The starting design is a nanobody docked against a patch of helices and loops on a bacterial transcriptional activator domain-containing protein from Rhizocola hellebori. The structures are model-generated, and every effect on binding is a prediction from those models, not a measurement.

Target: MDAEELGHALASNFHDDLLPELADEDWLCNEAEWFRQLRLHALESLSERLTHAGWFGAAVDVAMRAVRVDPFRESAHQTLIQAYLAEGNQLAAQRQYQSYRDILHREMGLQPTDRLTQLLAAA

Starting nanobody: QVQLQESGGGLVQPGGSLRLSCAASGSTSSINAMGWYRQVPGKERELVATILSDGTTGFADSARGRFTISRGNAKNTVYLQMNNLKPEDTAVYYCWSRGTDSGTERTWGQGTQVTVSS

Here is the predicted structure of the unmutated complex.
Amino acid sequence: MDAEELGHALASNFHDDLLPELADEDWLCNEAEWFRQLRLHALESLSERLTHAGWFGAAVDVAMRAVRVDPFRESAHQTLIQAYLAEGNQLAAQRQYQSYRDILHREMGLQPTDRLTQLLAAA
Amino acid sequence: QVQLQESGGGLVQPGGSLRLSCAASGSTSSINAMGWYRQVPGKERELVATILSDGTTGFADSARGRFTISRGNAKNTVYLQMNNLKPEDTAVYYCWSRGTDSGTERTWGQGTQVTVSS
Repeated sequence: MDAEELGHALASNFHDDLLPELADEDWLCNEAEWFRQLRLHALESLSERLTHAGWFGAAVDVAMRAVRVDPFRESAHQTLIQAYLAEGNQLAAQRQYQSYRDILHREMGLQPTDRLTQLLAAA
Repeated sequence: QVQLQESGGGLVQPGGSLRLSCAASGSTSSINAMGWYRQVPGKERELVATILSDGTTGFADSARGRFTISRGNAKNTVYLQMNNLKPEDTAVYYCWSRGTDSGTERTWGQGTQVTVSS
């Protein structure tokens, strides 16, 4: 299984949530949240490994899946930005930062942490 | 499923204050953000304030400096303290919540009317 197939398999294997009407709702929601966090961490870790291996297209695709799962998760955007920077695509990295900043401000009234601006400045 | 119950709306004079409350019940363990939106008739809903599970707060420009958001002793209750109210703050105020993998989707309360007029 190549890295792209592994990324798709991980995303697919963690896609379905537990059926809430069959169990204690609080317990079931805790387990579903744990699976969601595991899925997000797995996608980010896979993208980081693909970036280090030089498979930038796959790294970007996997990180974009993490962003789609939770568009307000800064570490997902950081992972995607790192993949863009590693392939030398500074324009895409900057656009991704601006997109995240804009949605975070509009939908949540928040701003990104300094980690993202430091990441872009160090590149 | 999450259910949200708002309270505290009403009529107030310009310059006055109101405190809105929102209690979340049901499957609340996945909630990682709560907050308020408002809707003036004929317009789109707009953000007012956000509070994250770690206590981080965010505000729309129109609310910054006049409104505060806080969590009650029960971690699934949030309050919006609105000070120095203006006629343009008149709207239906909706509590919202979201979980980690909701994308941009929110769960909404039924809304509470705030009217600022003399």

Numbering is sequential along each chain, not an antibody scheme. The nanobody's CDR3 forms salt bridges from R98 to target D70, D101 to target R36, and R106 to target E107, while R98 and T104 lie against target F72. Binder L47, T50 and W96 gather around target M108. In CDR2, F59 pairs its backbone with target G109, and framework Y37 hydrogen-bonds to target E107. All mutations are in the nanobody, and each round is compared with the reference, meaning the best design so far.

Round 1 changes D to S at position 101 and R to L at position 106, and is predicted to diminish binding. Both original side chains form salt bridges, with target R36 and E107 respectively, that neutral replacements cannot make. That may explain the result, although the variant has no reliable pose to inspect.

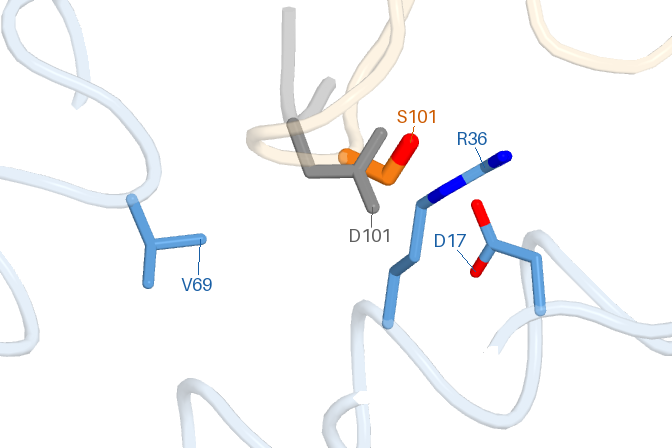
D to S at 101, with the variant overlaid on the earlier pose near target D17, R36 and V69; in close-ups, old side chains are gray, new ones orange and target residues blue. In every panel, a dashed line is a polar contact in that particular model; only those that persist from model to model count as bonds in the text.

Round 2 pairs T to V at position 50 with R to I at position 106, and is expected to hurt badly. Valine lacks the hydroxyl with which threonine can hydrogen-bond to the target's M108 backbone, and isoleucine offers target E107 no countercharge. The model cannot place this variant confidently, so the two effects cannot be separated.

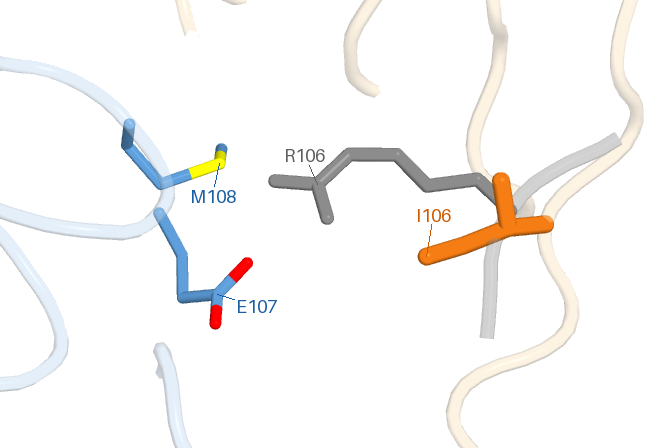
R to I at 106, overlaid on the earlier pose beside target E107 and M108.

Round 3 makes T to G at position 50 and R to W at position 98. This design is predicted to bind far more tightly and becomes the reference. Tryptophan gives up the salt bridge to target D70 but spreads across target P71, F72, I103 and E107, a largely nonpolar surface that suits a broad ring. Glycine only grazes target E107 and M108. The pose shifts, bringing binder N32 and A33 against target F72 and letting N32 hydrogen-bond to target R36. Plausibly the ring supplies packing while glycine makes room, but neither is tested alone.

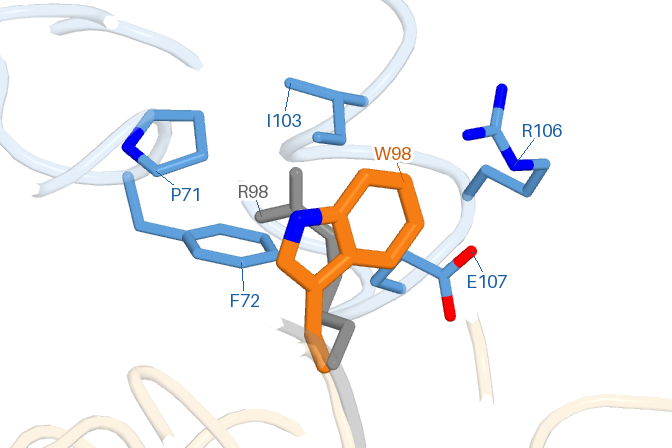
R to W at 98, with the old binder overlaid on the new pose near target P71, F72, I103, R106 and E107.

In round 4, N to M at position 32 and T to M at position 57 make the design less likely to bind, by the model. Binder N32 hydrogen-bonds to target R36 and the V69 backbone and rests on D70 and F72. Methionine lies against target R36 and D70 but loses the hydrogen bonds and the F72 contact, which may be the cost. Position 57 stays peripheral.

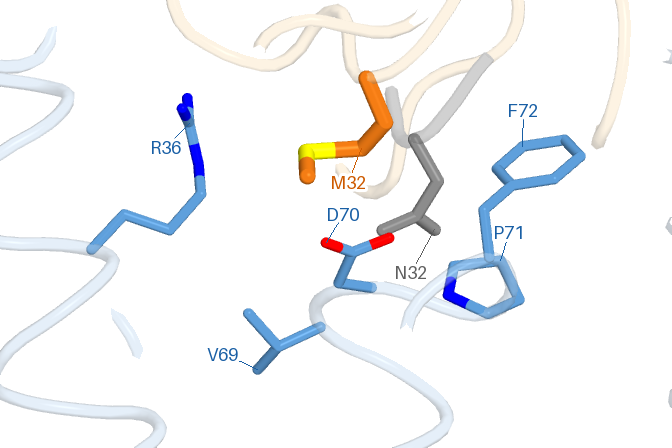
N to M at 32, with target R36, V69, D70, P71 and F72.

Round 5 tries I to L at position 51 with R to L at position 106, and predicted binding drops sharply. No dependable pose emerges. Binder I51 hardly reaches the target, so the missing charge opposite target E107 is the more obvious suspect, even though the binder's arginine also sits near the like-charged target R106.

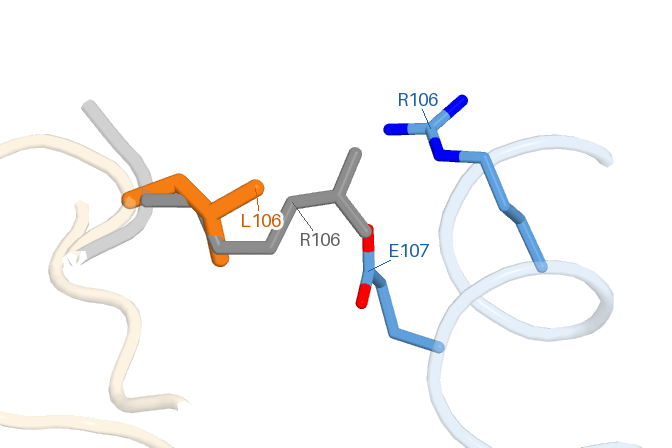
R to L at 106, overlaid on the earlier pose beside target R106 and E107.

Round 6 combines T to Y at position 57 and W to L at position 98, and is predicted to bind much more weakly. Of the tryptophan's partners, leucine keeps only target F72, while tyrosine adds little. The nanobody moves, with its M34 and S53 meeting target W27 and its R71 meeting target L28. Leucine is probably too small to hold the earlier arrangement.

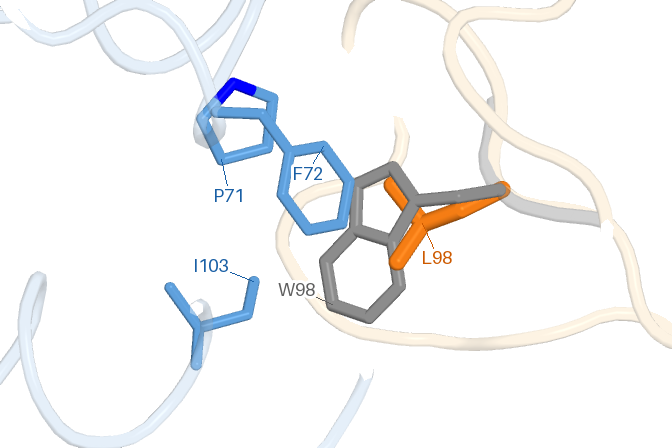
W to L at 98, with the old binder overlaid on the new pose near target P71, F72 and I103.

Round 7 brings N to L at position 32 and A to M at position 33, which are expected to hurt considerably. Leucine loses asparagine's hydrogen bonds and packs only against target D70. Methionine extends beyond alanine's partner, target F72, to E107 and M108. The added reach does not appear to compensate, and might crowd the interface.

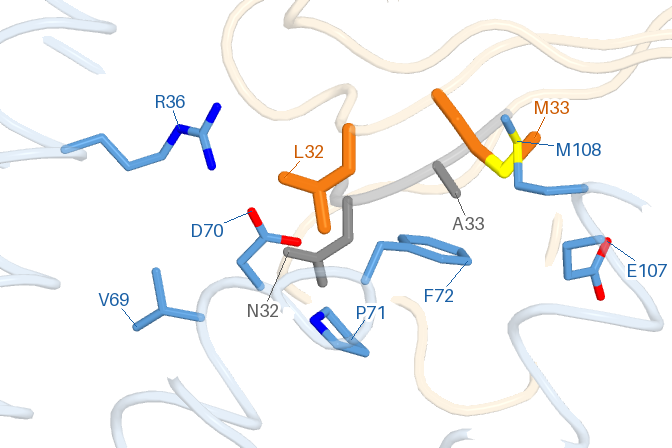
N to L at 32 and A to M at 33, with target R36, V69, D70, P71, F72, E107 and M108.

For round 8, the mutations are T to S at position 56 and G to N at position 58. The model finds this design far less likely to bind and gives it no trustworthy pose. Both original residues merely skim target M108 and L110, so contacts do not explain the loss. Replacing glycine could disturb the neighboring backbone.

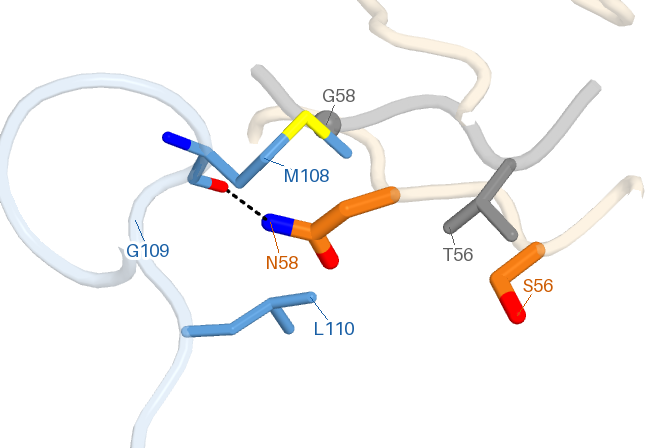
G to N at 58 and T to S at 56, near target M108, G109 and L110.

Round 9 introduces N to Y at position 32, I to M at position 51 and G to W at position 58, and is predicted to diminish binding greatly. Large rings replace a compact hydrogen-bonding residue near target F72 and a glycine near target M108. Crowding is conceivable, but the docking is too uncertain to show it.

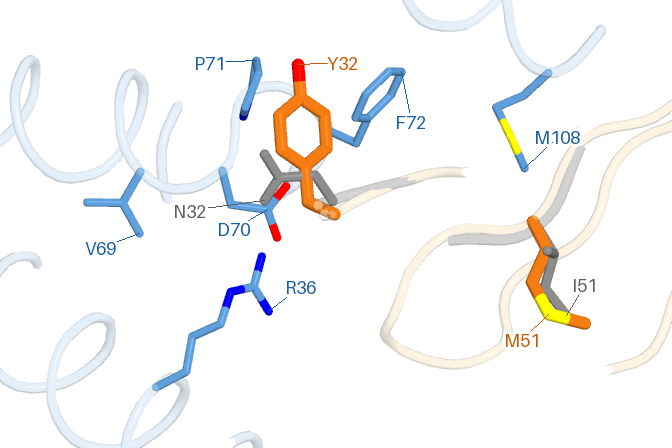
N to Y at 32 and I to M at 51, overlaid on the earlier pose near target R36, V69, D70, P71, F72 and M108.

Round 10 changes T to A at position 100, S to G at position 102 and R to K at position 106. Together they are predicted to boost binding, and all are carried into the new reference. Lysine preserves the packing and salt bridge with target E107 and remains near target R106. Alanine has less contact with target V69 than threonine does, and glycine just brushes target R68. Binder Y37 gains a hydrogen bond to target E107. Smaller side chains may let CDR3 settle better, but no single mutation can take the credit.

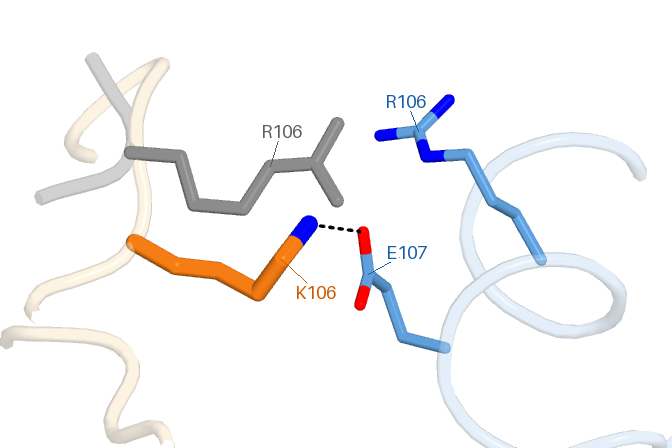
R to K at 106, beside target R106 and E107.

Round 11 makes T to Y at position 57, W to K at position 96 and K to A at position 106, and is expected to hurt severely. The new lysine forms a salt bridge with target E107 in place of tryptophan's packing, alanine loses steady contact, and tyrosine remains marginal. Binder A33 gains packing on target M108, as do binder L52 and T56 on target L110. However, binder Y37 and F59 lose their hydrogen bonds to the target backbone, and W98 leaves target P71. A salt bridge from a different position seems unable to replace the original network.

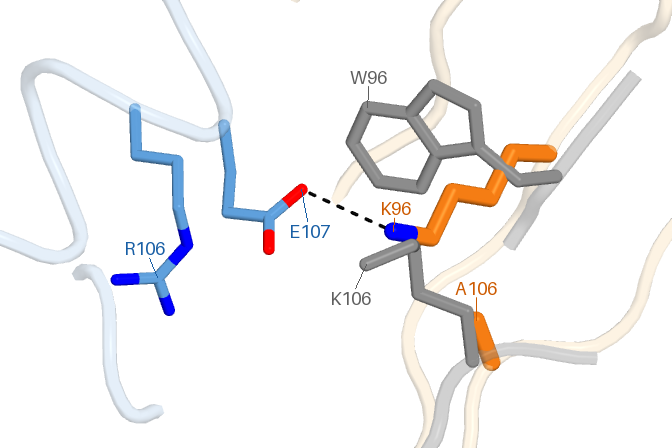
K to A at 106 and W to K at 96, beside target R106 and E107.

With G to E at position 50 and D to G at position 101, round 12 is predicted to bind far more weakly. Glutamate would put bulk and negative charge close to target M108 and the acidic E107, while binder D101 has only a faint contact with target R68 to lose. That points toward position 50, though without a credible pose it remains an inference.

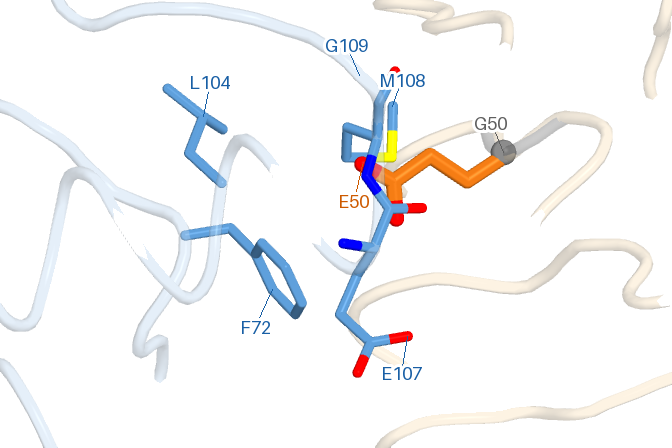
G to E at 50, overlaid on the earlier pose near target F72, L104, E107, M108 and G109.

Round 13 tests A to V at position 33 and D to T at position 101, and is less likely to bind, by the model. Valine rests on target F72 as alanine does, and threonine loses aspartate's light touch on target R68. These small contact changes do not clearly account for the decline.

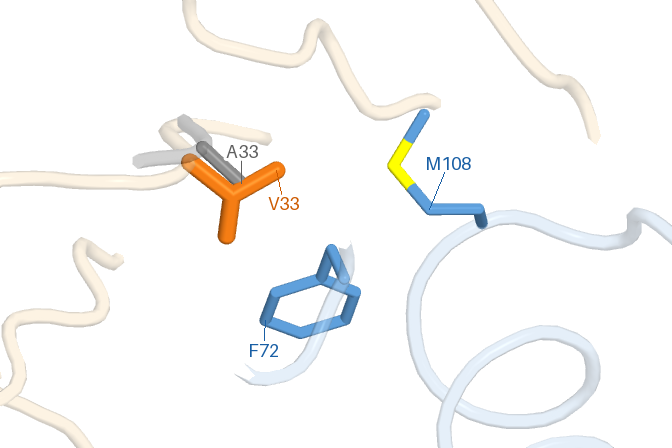
A to V at 33, near target F72 and M108.

Round 14 pairs T to V at position 28 with N to I at position 32. The pair is expected to help, and this design takes over as the reference. Valine only brushes target C29. Isoleucine sacrifices asparagine's hydrogen bonds but packs against target R36, D70 and F72. Binder D101 also gains a salt bridge to target R39 and backbone hydrogen bonds with target R68 and V69. Methionine and leucine at 32 both lack the F72 packing, so isoleucine's shape may matter more than its hydrophobicity, although each comes with a different companion mutation.

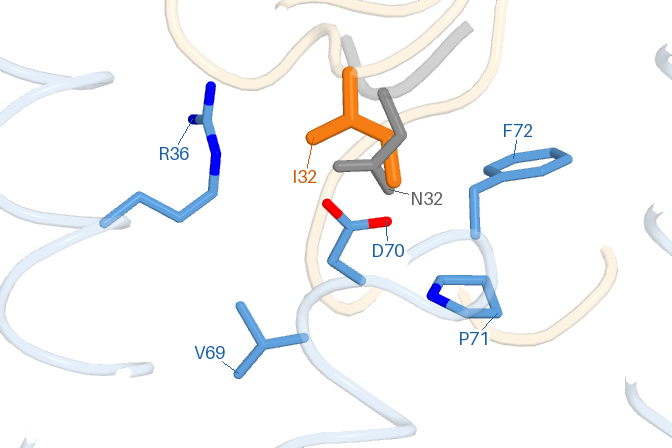
N to I at 32, with target R36, V69, D70, P71 and F72.

Round 15 changes S to D at position 30, F to T at position 59 and W to H at position 96, for a large predicted loss of binding. The pose shifts. Aspartate finds a salt bridge with target R49, but position 59 loses its backbone pairing with target M108, and histidine does not retain tryptophan's contact with target E107. Binder Y37, W98 and D101 lose contacts too. The aromatic residues may help seat the nanobody in a way the new salt bridge cannot.

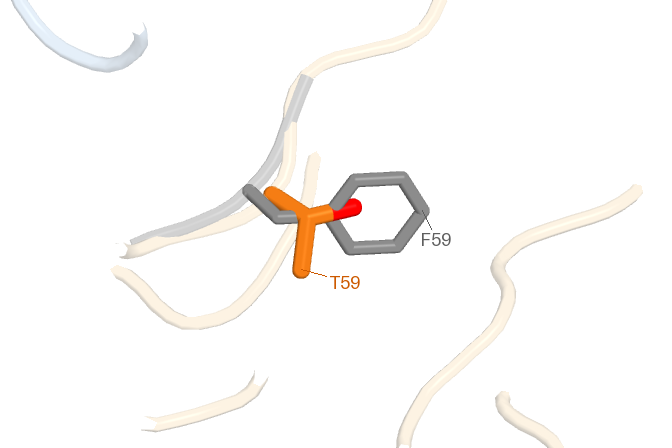
F to T at 59, with the old binder overlaid on the new pose and no target residue close enough to draw.

In round 16, A to N at position 33, G to K at position 50 and F to H at position 59 are predicted to diminish binding steeply. All put more polar side chains near target F72 or M108, and the model settles on no convincing pose. Since both lysine and glutamate at 50 accompany large losses, limited room seems a better explanation than the sign of the charge.

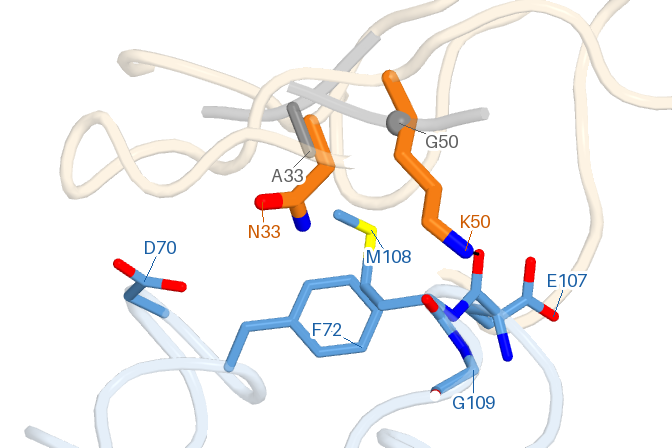
G to K at 50 and A to N at 33, overlaid on the earlier pose near target D70, F72, E107, M108 and G109.

Round 17 makes W to M at position 98, A to G at position 100 and K to R at position 106, and is predicted to bind more weakly. Methionine keeps target F72 and E107 but misses P71 and I103. Arginine makes the same contacts as lysine, and position 100 remains marginal. Binder I32 trades target D70 for P71, while D101 loses its links to target R39 and R68. As with leucine, reduced coverage from position 98 is a likely contributor.

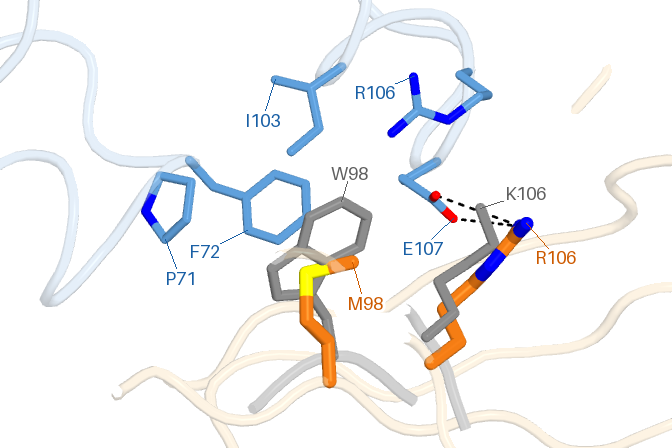
W to M at 98 and K to R at 106, with target P71, F72, I103, R106 and E107.

Round 18 tries L to F at position 52 and S to Y at position 53, and is expected to hurt a great deal. Binder L52 fits against target F72 and M108, and S53 lies at the edge of target E33 and R36. The rings may be too bulky there, though the variant's placement is too doubtful to confirm a clash.

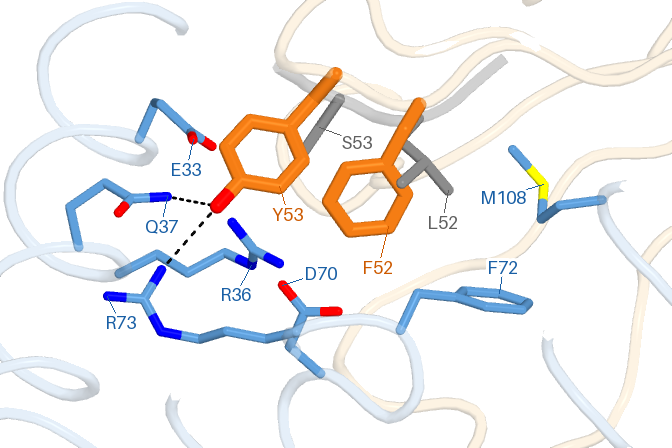
S to Y at 53 and L to F at 52, overlaid on the earlier pose near target E33, R36, Q37, D70, F72, R73 and M108.

The best design overall is the one from round 14, which also carries the mutations from rounds 3 and 10. It has a confidently modeled interface and is predicted to bind far more tightly than the starting nanobody.

Final nanobody: QVQLQESGGGLVQPGGSLRLSCAASGSVSSIIAMGWYRQVPGKERELVAGILSDGTTGFADSARGRFTISRGNAKNTVYLQMNNLKPEDTAVYYCWSWGADGGTEKTWGQGTQVTVSS

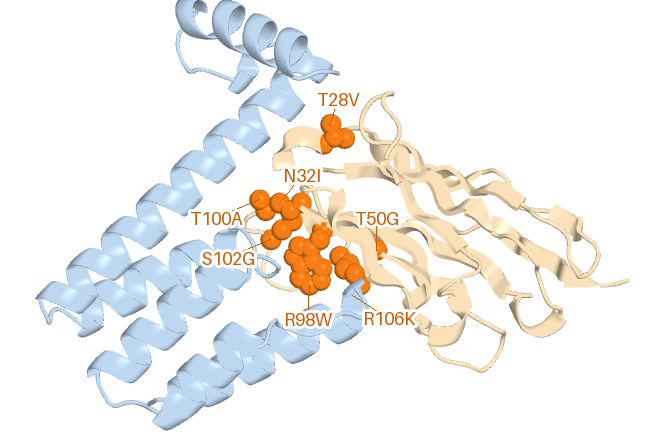
The whole final complex, with the target pale blue, the binder pale orange and side chains that differ from the start shown as orange spheres.

For this target, the predictions favor close nonpolar packing around its F72 and M108. On the binder, that means a broad tryptophan at 98 spanning target P71, F72, I103 and E107, supported by I32, a small A33, L47 and L52. They also favor surrounding target E107 with binder W96, the hydrogen-bonding Y37 and a positive side chain at 106, lysine in the best design. Binder F59 pairs its backbone with target M108, and binder D101 adds an acidic partner for target R39 along with backbone bonds to target R68 and V69.

The predictions go against smaller side chains at binder positions 96 and 98, neutral ones at 106, and extra bulk at 33, 50, 52, 53 or 58, with glycine preferred at 50. Because every round changes more than one residue, these preferences are inferred from combinations. A new salt bridge or extra packing is not enough in the modeled variants that give up the central contacts.